Researcher: The target is an FHA domain-containing protein, possibly just one domain of it, and the binder is an 81-residue minibinder.

Target sequence: MKRIRCPKCYTAISFDDKIYEPGRILVFGCPECQKQFKIRIPRANADKEEERPTFGMLTVLENDFQLKTDIPLYEGDNIIGRFVKGTNANAAFKTVDPSIDTTHCIVNVKPLKNGRTTITLRDAPSGTGTFLQGELLNDRERAFIENGSIINIGAATIILKLHTDDEE

Starting binder: SRYDYYYKKAYDAFANYDKTGNYDKLVEDMREVYELLKEKEGLTNDDILRGIKDLKKYFKANGIKSSSIPLLTKVVLKIQQ

In silico complex, binder last:
Amino acid sequence: MKRIRCPKCYTAISFDDKIYEPGRILVFGCPECQKQFKIRIPRANADKEEERPTFGMLTVLENDFQLKTDIPLYEGDNIIGRFVKGTNANAAFKTVDPSIDTTHCIVNVKPLKNGRTTITLRDAPSGTGTFLQGELLNDRERAFIENGSIINIGAATIILKLHTDDEE
Amino acid sequence: SRYDYYYKKAYDAFANYDKTGNYDKLVEDMREVYELLKEKEGLTNDDILRGIKDLKKYFKANGIKSSSIPLLTKVVLKIQQ
């Protein structure tokens, strides 16, 4: 449910924005003053870079090669690597660590019908390898990972942090 | 393969490290391997970094301690500075 205000008399008007497609323009008539006005259903994060929901983040710890960096996780493949302008990684981070490839490892996020989310890690492949909980991944390995999993690439340590739960 | 000699030298350095814990000696032994790769094989710094995963696999297959294998990247980075 969303609440908007009449532009003339400021009367609050509630409506269910979830039944309309993003970007649609609705015409309202104010129940108090009869002013007609238009509201565009926001493309929520559609018109902004973060239109899609995130499932958590990867926290790259600070070291001699980069500052602490948080990378949001989206559904599907999150390709992690050293940021270089014009390269393909969608989850890259700025670092001067030459041992991290521009496409180094991949975190896949797959939401399931039961509300759980499956998250896996694989090497992309890389030149220096990908470690999960201290163990080197094999070339074809797709390892399940969870909140708090520790990933090492190059000299960097990366921690998986999921949104859920939590105790709110 | 062309690189068997270097793999064996690197293995010996890490096997010695597994026995002694002598990190300074490990760095010195690996510096020798690194310099030979550049001088004899003409590899760039980047070429050497891109070969590290295969050497880590060789270490794992040949019994280098799992706790020592991640040191390879850090040792090479220290040598490159």
């Amino acid at each position: 449910m969303k609440r908007i205000r009449c532009p003339k008399c400021y009367t609050a008007i509630s409506f269910d924005d979830k039944i309309y497609e993003p970007g649609r323009i609705l015409v309202f008539g104010c129940p108090e003053c009869q002013k007609q006005f238009k509201i565009r259903i926001p493309r929520a994060n559609a018109d902004k870079e973060e239109e899609r929901p995130t499932f958590g983040m990867l926290t790259v710890l600070e070291n001699d090669f980069q500052l602490k960096t948080d990378i949001p996780l989206y559904e599907g493949d999150n390709i992690i690597g050293r940021f270089v302008k014009g390269t393909n990684a969608n989850a890259a981070f700025k670092t001067v660590d030459p041992s991290i490839d521009t496409t180094h490892c991949i975190v896949n996020v797959k939401p399931l019908k039961n509300g759980r989310t499956t998250i896996t890690l694989r090497d992309a492949p890389s030149g220096t390898g990908t470690f999960l909980q201290g163990e080197l991944l094999n070339d074809r390995e797709r390892a399940f990972i969870e909140n708090g999993s520790i990933i090492n690439i190059g000299a960097a340590t990366i921690i998986l942090k999921l949104h859920t739960d939590d105790e709110e | 393969s062309r690189y068997d000699y270097y793999y064996k030298k690197a293995y010996d350095a890490f096997a010695n490290y597994d026995k002694t814990g002598n990190y300074d000696k490990l760095v010195e032994d690996m510096r020798e391997v690194y310099e030979l790769l550049k001088e004899k094989e003409g590899l760039t710094n980047d070429d050497i970094l891109r070969g590290i995963k295969d050497l880590k696999k060789y270490f794992k297959a040949n019994g280098i301690k799992s706790s020592s294998i991640p040191l390879l990247t850090k040792v090479v980075l220290k040598i490159q500075q």

What is the site like?

Modeller: It is mostly loops. The target offers nonpolar surface at F65, P98, F131 and L136, exposed backbone from S126 to G129, and negative charge at D123 and D139. The binder faces it with helices 3 and 4. All the structures here are computed, so every effect on binding is a prediction, not a measurement.

Researcher: The starting binder is our first reference. What does K56A, in helix 3, do?

Modeller: It is predicted to boost binding greatly, and becomes the reference. The lysine hydrogen-bonds to the backbone of target T128 and lies against F131, whereas alanine only grazes L136. Lost contacts don't explain a gain, but a long, charged side chain may cost more to accommodate here than it returns.

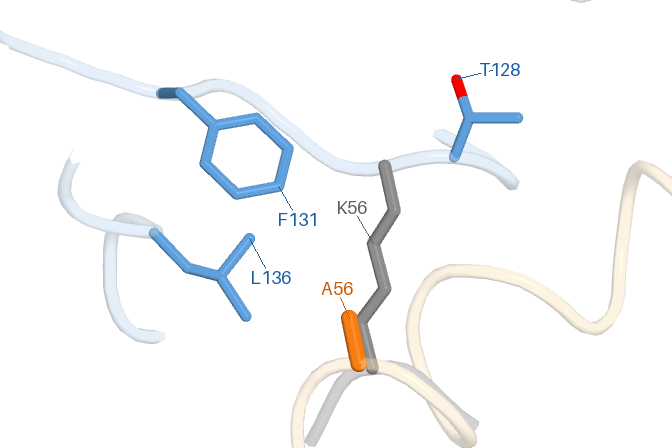
K56A, with the old side chain gray, the new one orange, and target T128, F131 and L136 blue. In every panel, a dashed line is a polar contact in that particular model; the discussion ignores those that don't recur across predictions.

Researcher: What about R50K+I52V, in the same helix?

Modeller: This mutant outperforms the reference in silico, and both edits carry forward. Binder R50 loses its salt bridge to target D101, with lysine just brushing G127. Valine rests on target T128 as isoleucine does, and binder K57 gains contact with target L136. Neither edit can be credited separately.

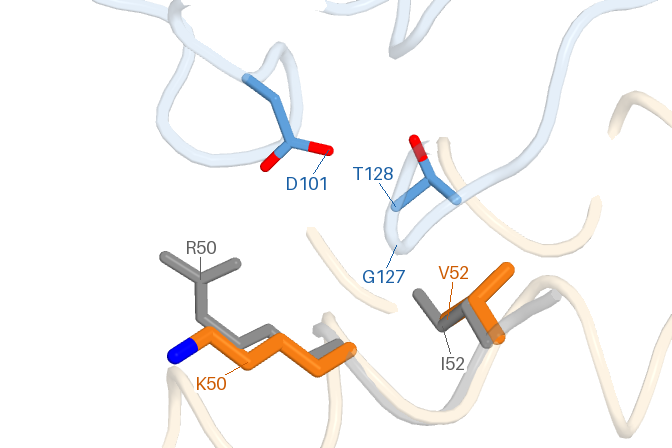
R50K+I52V beside target D101, G127 and T128.

Researcher: And reversing a charge in helix 3 with K53E?

Modeller: Predicted binding is sharply diminished, so K53 stays. The lysine forms salt bridges with target D123 and D139 and hydrogen-bonds to the backbone of S126, while its own backbone bonds to that of G127. Glutamate still touches T128 and G129 but loses those bonds. It also puts a negative charge beside both aspartates, which probably repel it.

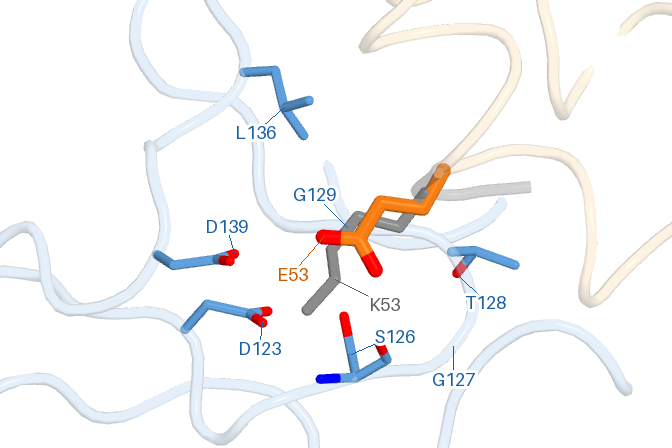
K53E among target D123, D139 and the loop from S126 to G129.

Researcher: In helix 4, how does L77Y fare?

Modeller: It underperforms in silico by a wide margin. Leucine sits against target F65, P98 and S99. Tyrosine keeps these, reaches D97 and A155, and hydrogen-bonds to D97 and S99. Elsewhere, binder K53 gains packing against target G127, while binder T73 loses target T128. The added contacts don't account for the result; perhaps the ring is too bulky for the helix to sit well.

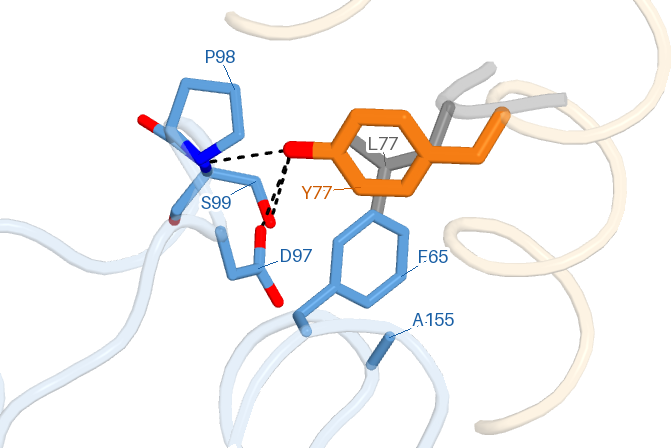
L77Y with target F65, D97, P98, S99 and A155.

Researcher: What of L77V+Q81M, which also changes the binder's last residue?

Modeller: The pair is expected to diminish binding, and is not kept. Valine reaches only target F65, which methionine also contacts more fully than glutamine does. New contacts appear, including a salt bridge from binder K60 to target E135, but binder L49, V52 and K53 lose their respective contacts with P98, T128 and D123. Valine may be too short, though its effect isn't isolated.

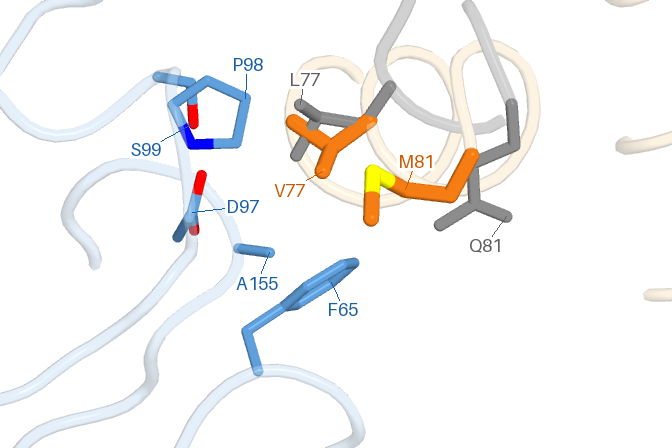
L77V+Q81M near target F65, P98 and S99.

Researcher: Back in helix 3, what happens with A56I?

Modeller: It underperforms the reference in silico. Alanine only skims target F131 and L136; isoleucine presses on both, and binder K57 loses its contact with L136. Nonpolar neighbours would seem to suit isoleucine, but this result and the lysine's suggest that space at 56 is limited.

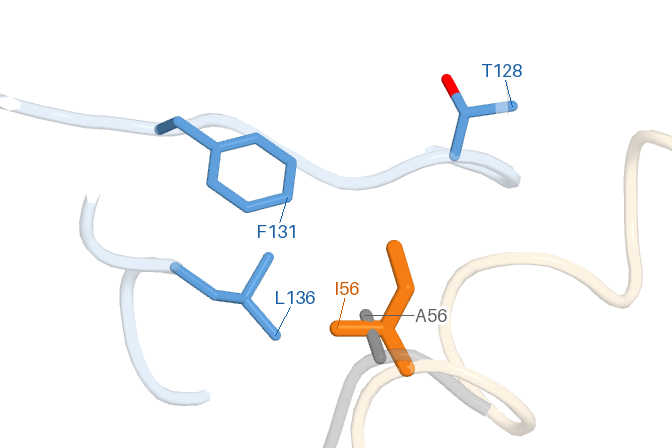
A56I next to target T128, F131 and L136.

Researcher: How about P70M+L77W, both in helix 4?

Modeller: Together they strongly diminish modelled binding, so neither carries forward. Methionine adds target G134 and N152 to proline's contact with F131. Tryptophan keeps F65 but trades P98 and S99 for D97. Binder K53 loses its bond to target S126, and binder K57 and T73 also lose contacts. A large ring at 77 is a plausible cause, given tyrosine's result, but methionine's share is unknown.

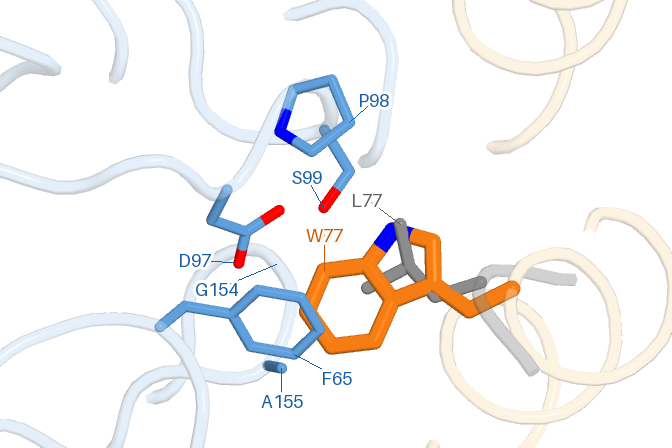
L77W with target F65, D97, P98, S99, G154 and A155.

Researcher: What does L49Q+Q80R do, with an edit in each of the two helices?

Modeller: In silico, it underperforms heavily. Binder L49 covers target P98 and S99, while glutamine keeps only S99. Arginine at 80 makes fuller contact with P98 than the residue it replaces. Binder A56 gains target F131, but V52 loses T128, P70 loses F131, and K53 loses its backbone bond to G127. The disturbance is widespread and can't be assigned to one edit.

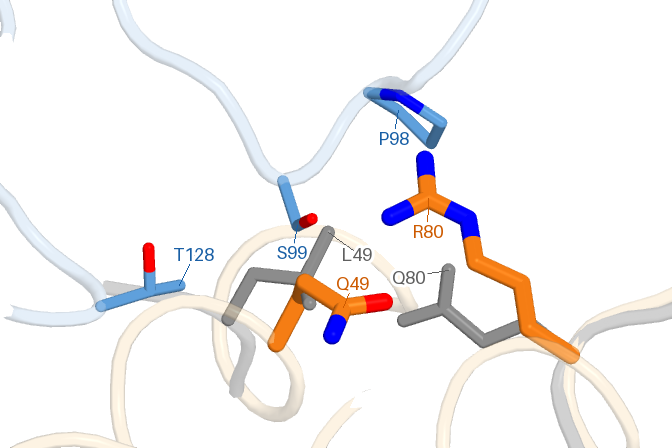
L49Q+Q80R beside target P98, S99 and T128.

Researcher: And L49S alone?

Modeller: That is predicted to diminish binding severely. Leucine's contacts with target P98 and S99 give way to a model too uncertain to interpret. A small polar side chain would plausibly cover the proline ring poorly, but no reliable structure shows this.

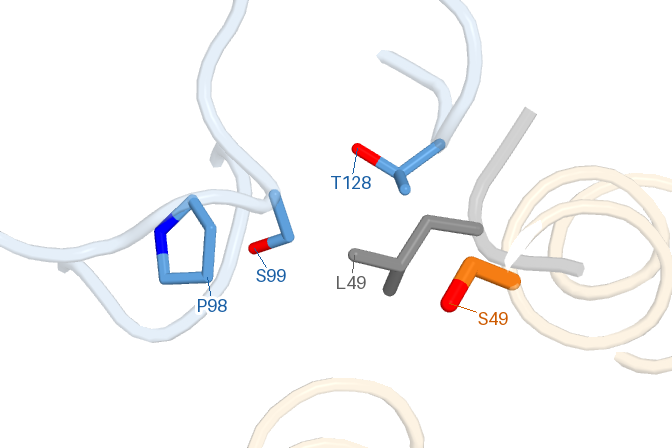
L49S with target P98, S99 and T128.

Researcher: How does L49T compare with the reference?

Modeller: It underperforms in silico, though by less than serine. Threonine retains target S99 and loses P98. As this is a single edit, it supports the inference that binder position 49 needs to reach the proline.

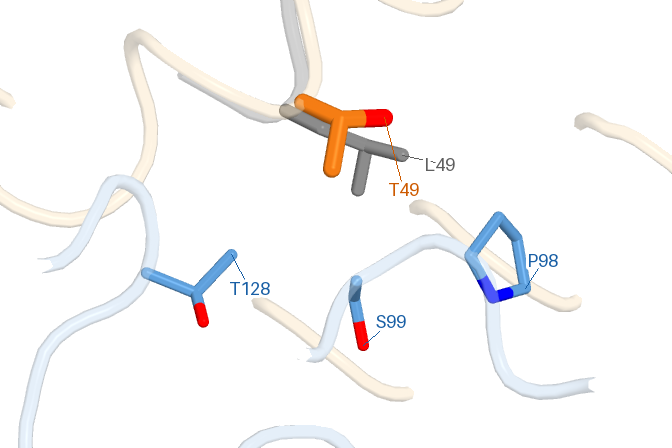
L49T near target P98, S99 and T128.

Researcher: One turn along helix 3, what about V52S?

Modeller: Computed binding is greatly diminished, so valine stays. It lies against target T128, whereas serine hardly reaches G127 or T128. In binder helix 4, P70 loses target F131 and T73 loses T128. Nonpolar bulk at 52 may therefore help seat both helices.

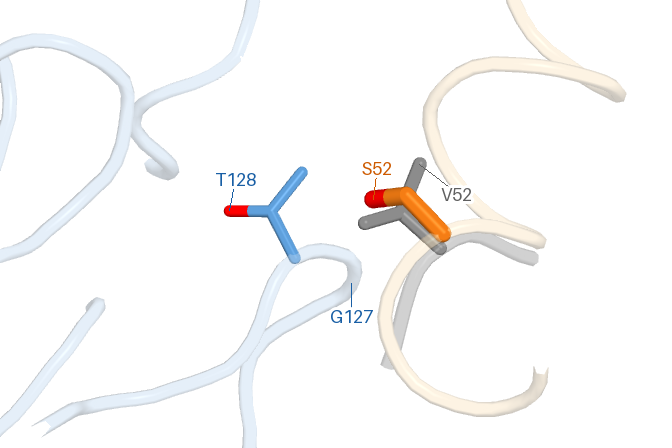
V52S beside target G127 and T128.

Researcher: What is the prediction for P70L, in helix 4?

Modeller: It outperforms the reference in silico and takes its place. Leucine keeps proline's contact with target F131 and extends to N152, on a strand, although binder K57 loses target L136. The longer nonpolar side chain probably covers this patch better. Replacing proline might also suit the helix.

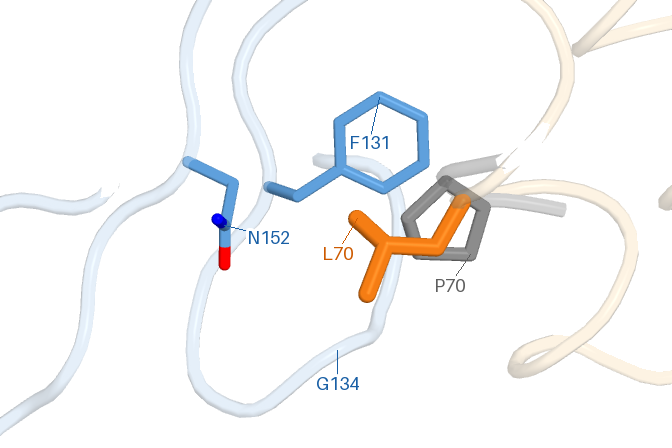
P70L with target F131, G134 and N152.

Researcher: With L70 in place, what does the neighbouring I69V do?

Modeller: Predicted binding is about unchanged, and the reference keeps I69. Both side chains contact target F131, so isoleucine's extra carbon seems dispensable. Hydrogen bonds from binder V52 to target G127 and from binder K60 to target N138 disappear without an evident cost.

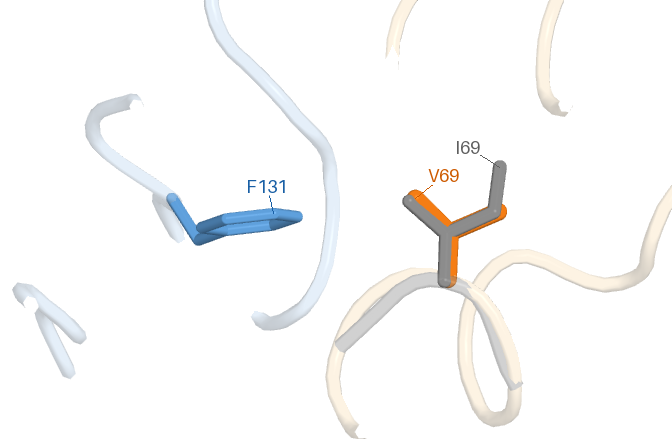
I69V beside target F131.

Researcher: And K57T+L70I, spanning helices 3 and 4?

Modeller: This mutant roughly matches the reference in silico and is not adopted. Binder K57 gives up its salt bridge with target D139 for threonine's faint touch on L136, and binder K53 loses its bond to target S126. Isoleucine contacts F131 and N152 as leucine does. The K57 bridge may matter little, unless the two edits offset each other.

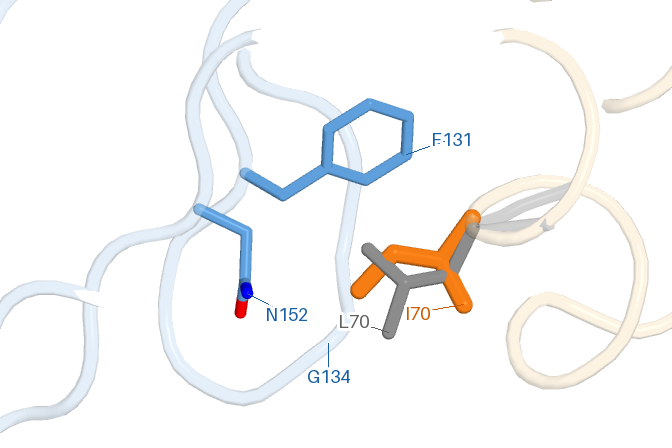
L70I near target F131, G134 and N152.

Researcher: What happens with L77F?

Modeller: It is predicted to diminish binding steeply. Phenylalanine keeps leucine's contacts with target F65, P98 and S99 and adds D97 and A155, but binder T73 loses target T128 and binder K74 loses A155. This echoes tyrosine without the hydroxyl, which points to the ring's size or shape as the likely difficulty.

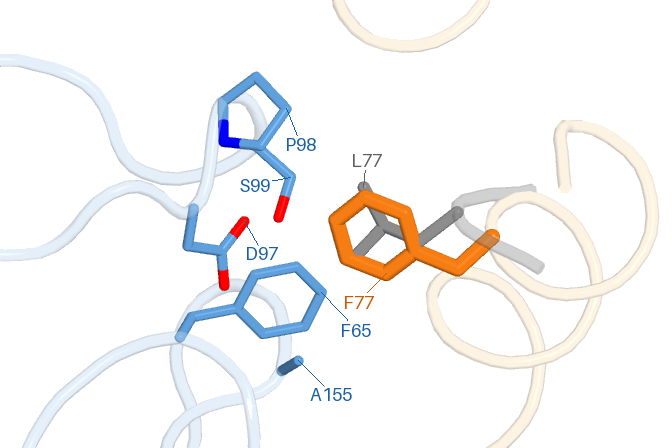
L77F among target F65, D97, P98, S99 and A155.

Researcher: How does A56T do, in helix 3?

Modeller: It underperforms in silico, so alanine remains. Threonine lies against target F131 and L136, where alanine just brushes L136. Binder V52 loses its backbone bond to target G127, and binder K60 its hydrogen bonds to L136 and N138. Even modest bulk at 56 may hold the helix away from these loops.

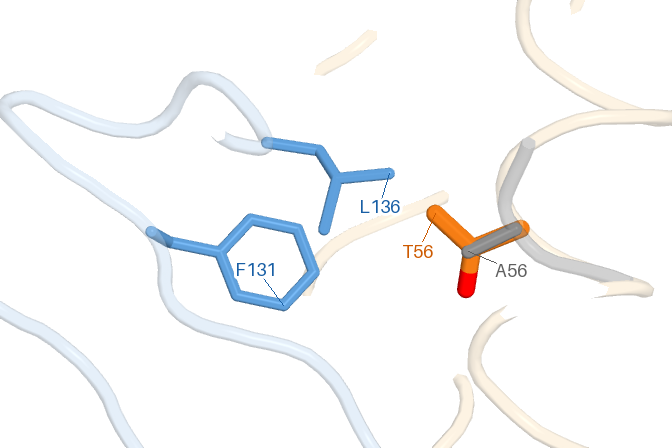
A56T next to target F131 and L136.

Researcher: What about L49H?

Modeller: It comes out about level in silico, and leucine is retained. Histidine keeps the contacts with target P98 and S99 and adds a hydrogen bond to the P98 backbone. Covering both residues seems to matter more at 49 than being strictly nonpolar.

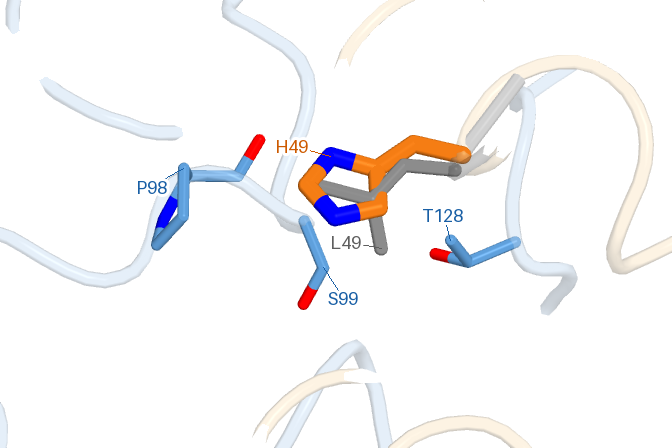
L49H beside target P98, S99 and T128.

Researcher: And L70F, in helix 4?

Modeller: Modelled binding holds roughly steady, so the reference stands. Phenylalanine contacts target F131 and N152, like leucine, and adds G134. This position appears to have room for a ring without benefiting from it.

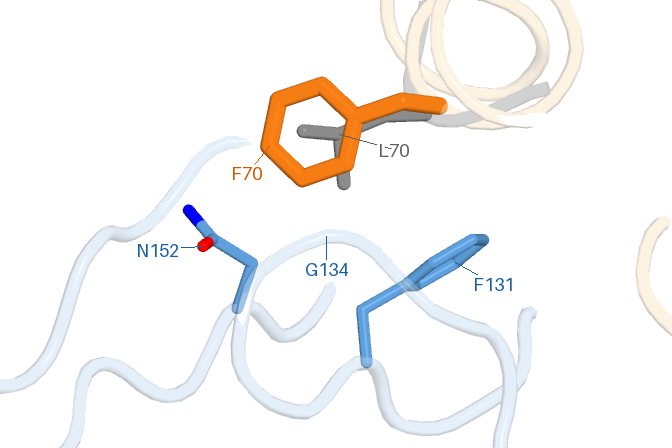
L70F with target F131, G134 and N152.

Researcher: Which design is best overall?

Modeller: The one carrying R50K+I52V+K56A+P70L. It far outperforms the starting binder in silico, and its interface is predicted with confidence.

Final binder: SRYDYYYKKAYDAFANYDKTGNYDKLVEDMREVYELLKEKEGLTNDDILKGVKDLAKYFKANGIKSSSILLLTKVVLKIQQ

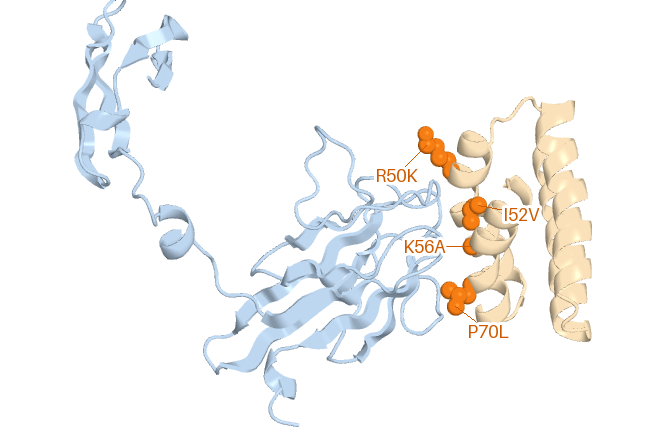
The whole final complex, with the target pale blue, the binder pale orange, and side chains that differ from the start as orange spheres.

Researcher: What does this target want from a binder?

Modeller: In helix 3, the predictions favor lysine at 53, meeting target D123, D139 and the nearby loop backbone. They favor a nonpolar side chain such as valine at 52, against target T128, and a small alanine at 56. Position 49 does best when it covers target P98 and S99, as leucine and histidine do.

In helix 4, they favor leucine at 77, against target F65, P98 and S99, and a sizeable nonpolar residue at 70 spanning F131 and N152. Isoleucine or valine serves at 69.

They disfavor a negative charge at 53, serine at 52, short polar residues at 49, extra bulk at 56 and aromatic rings at 77. At 56 and 77, larger side chains touch more of the target yet diminish predicted binding, so fit appears to count for more than added contact.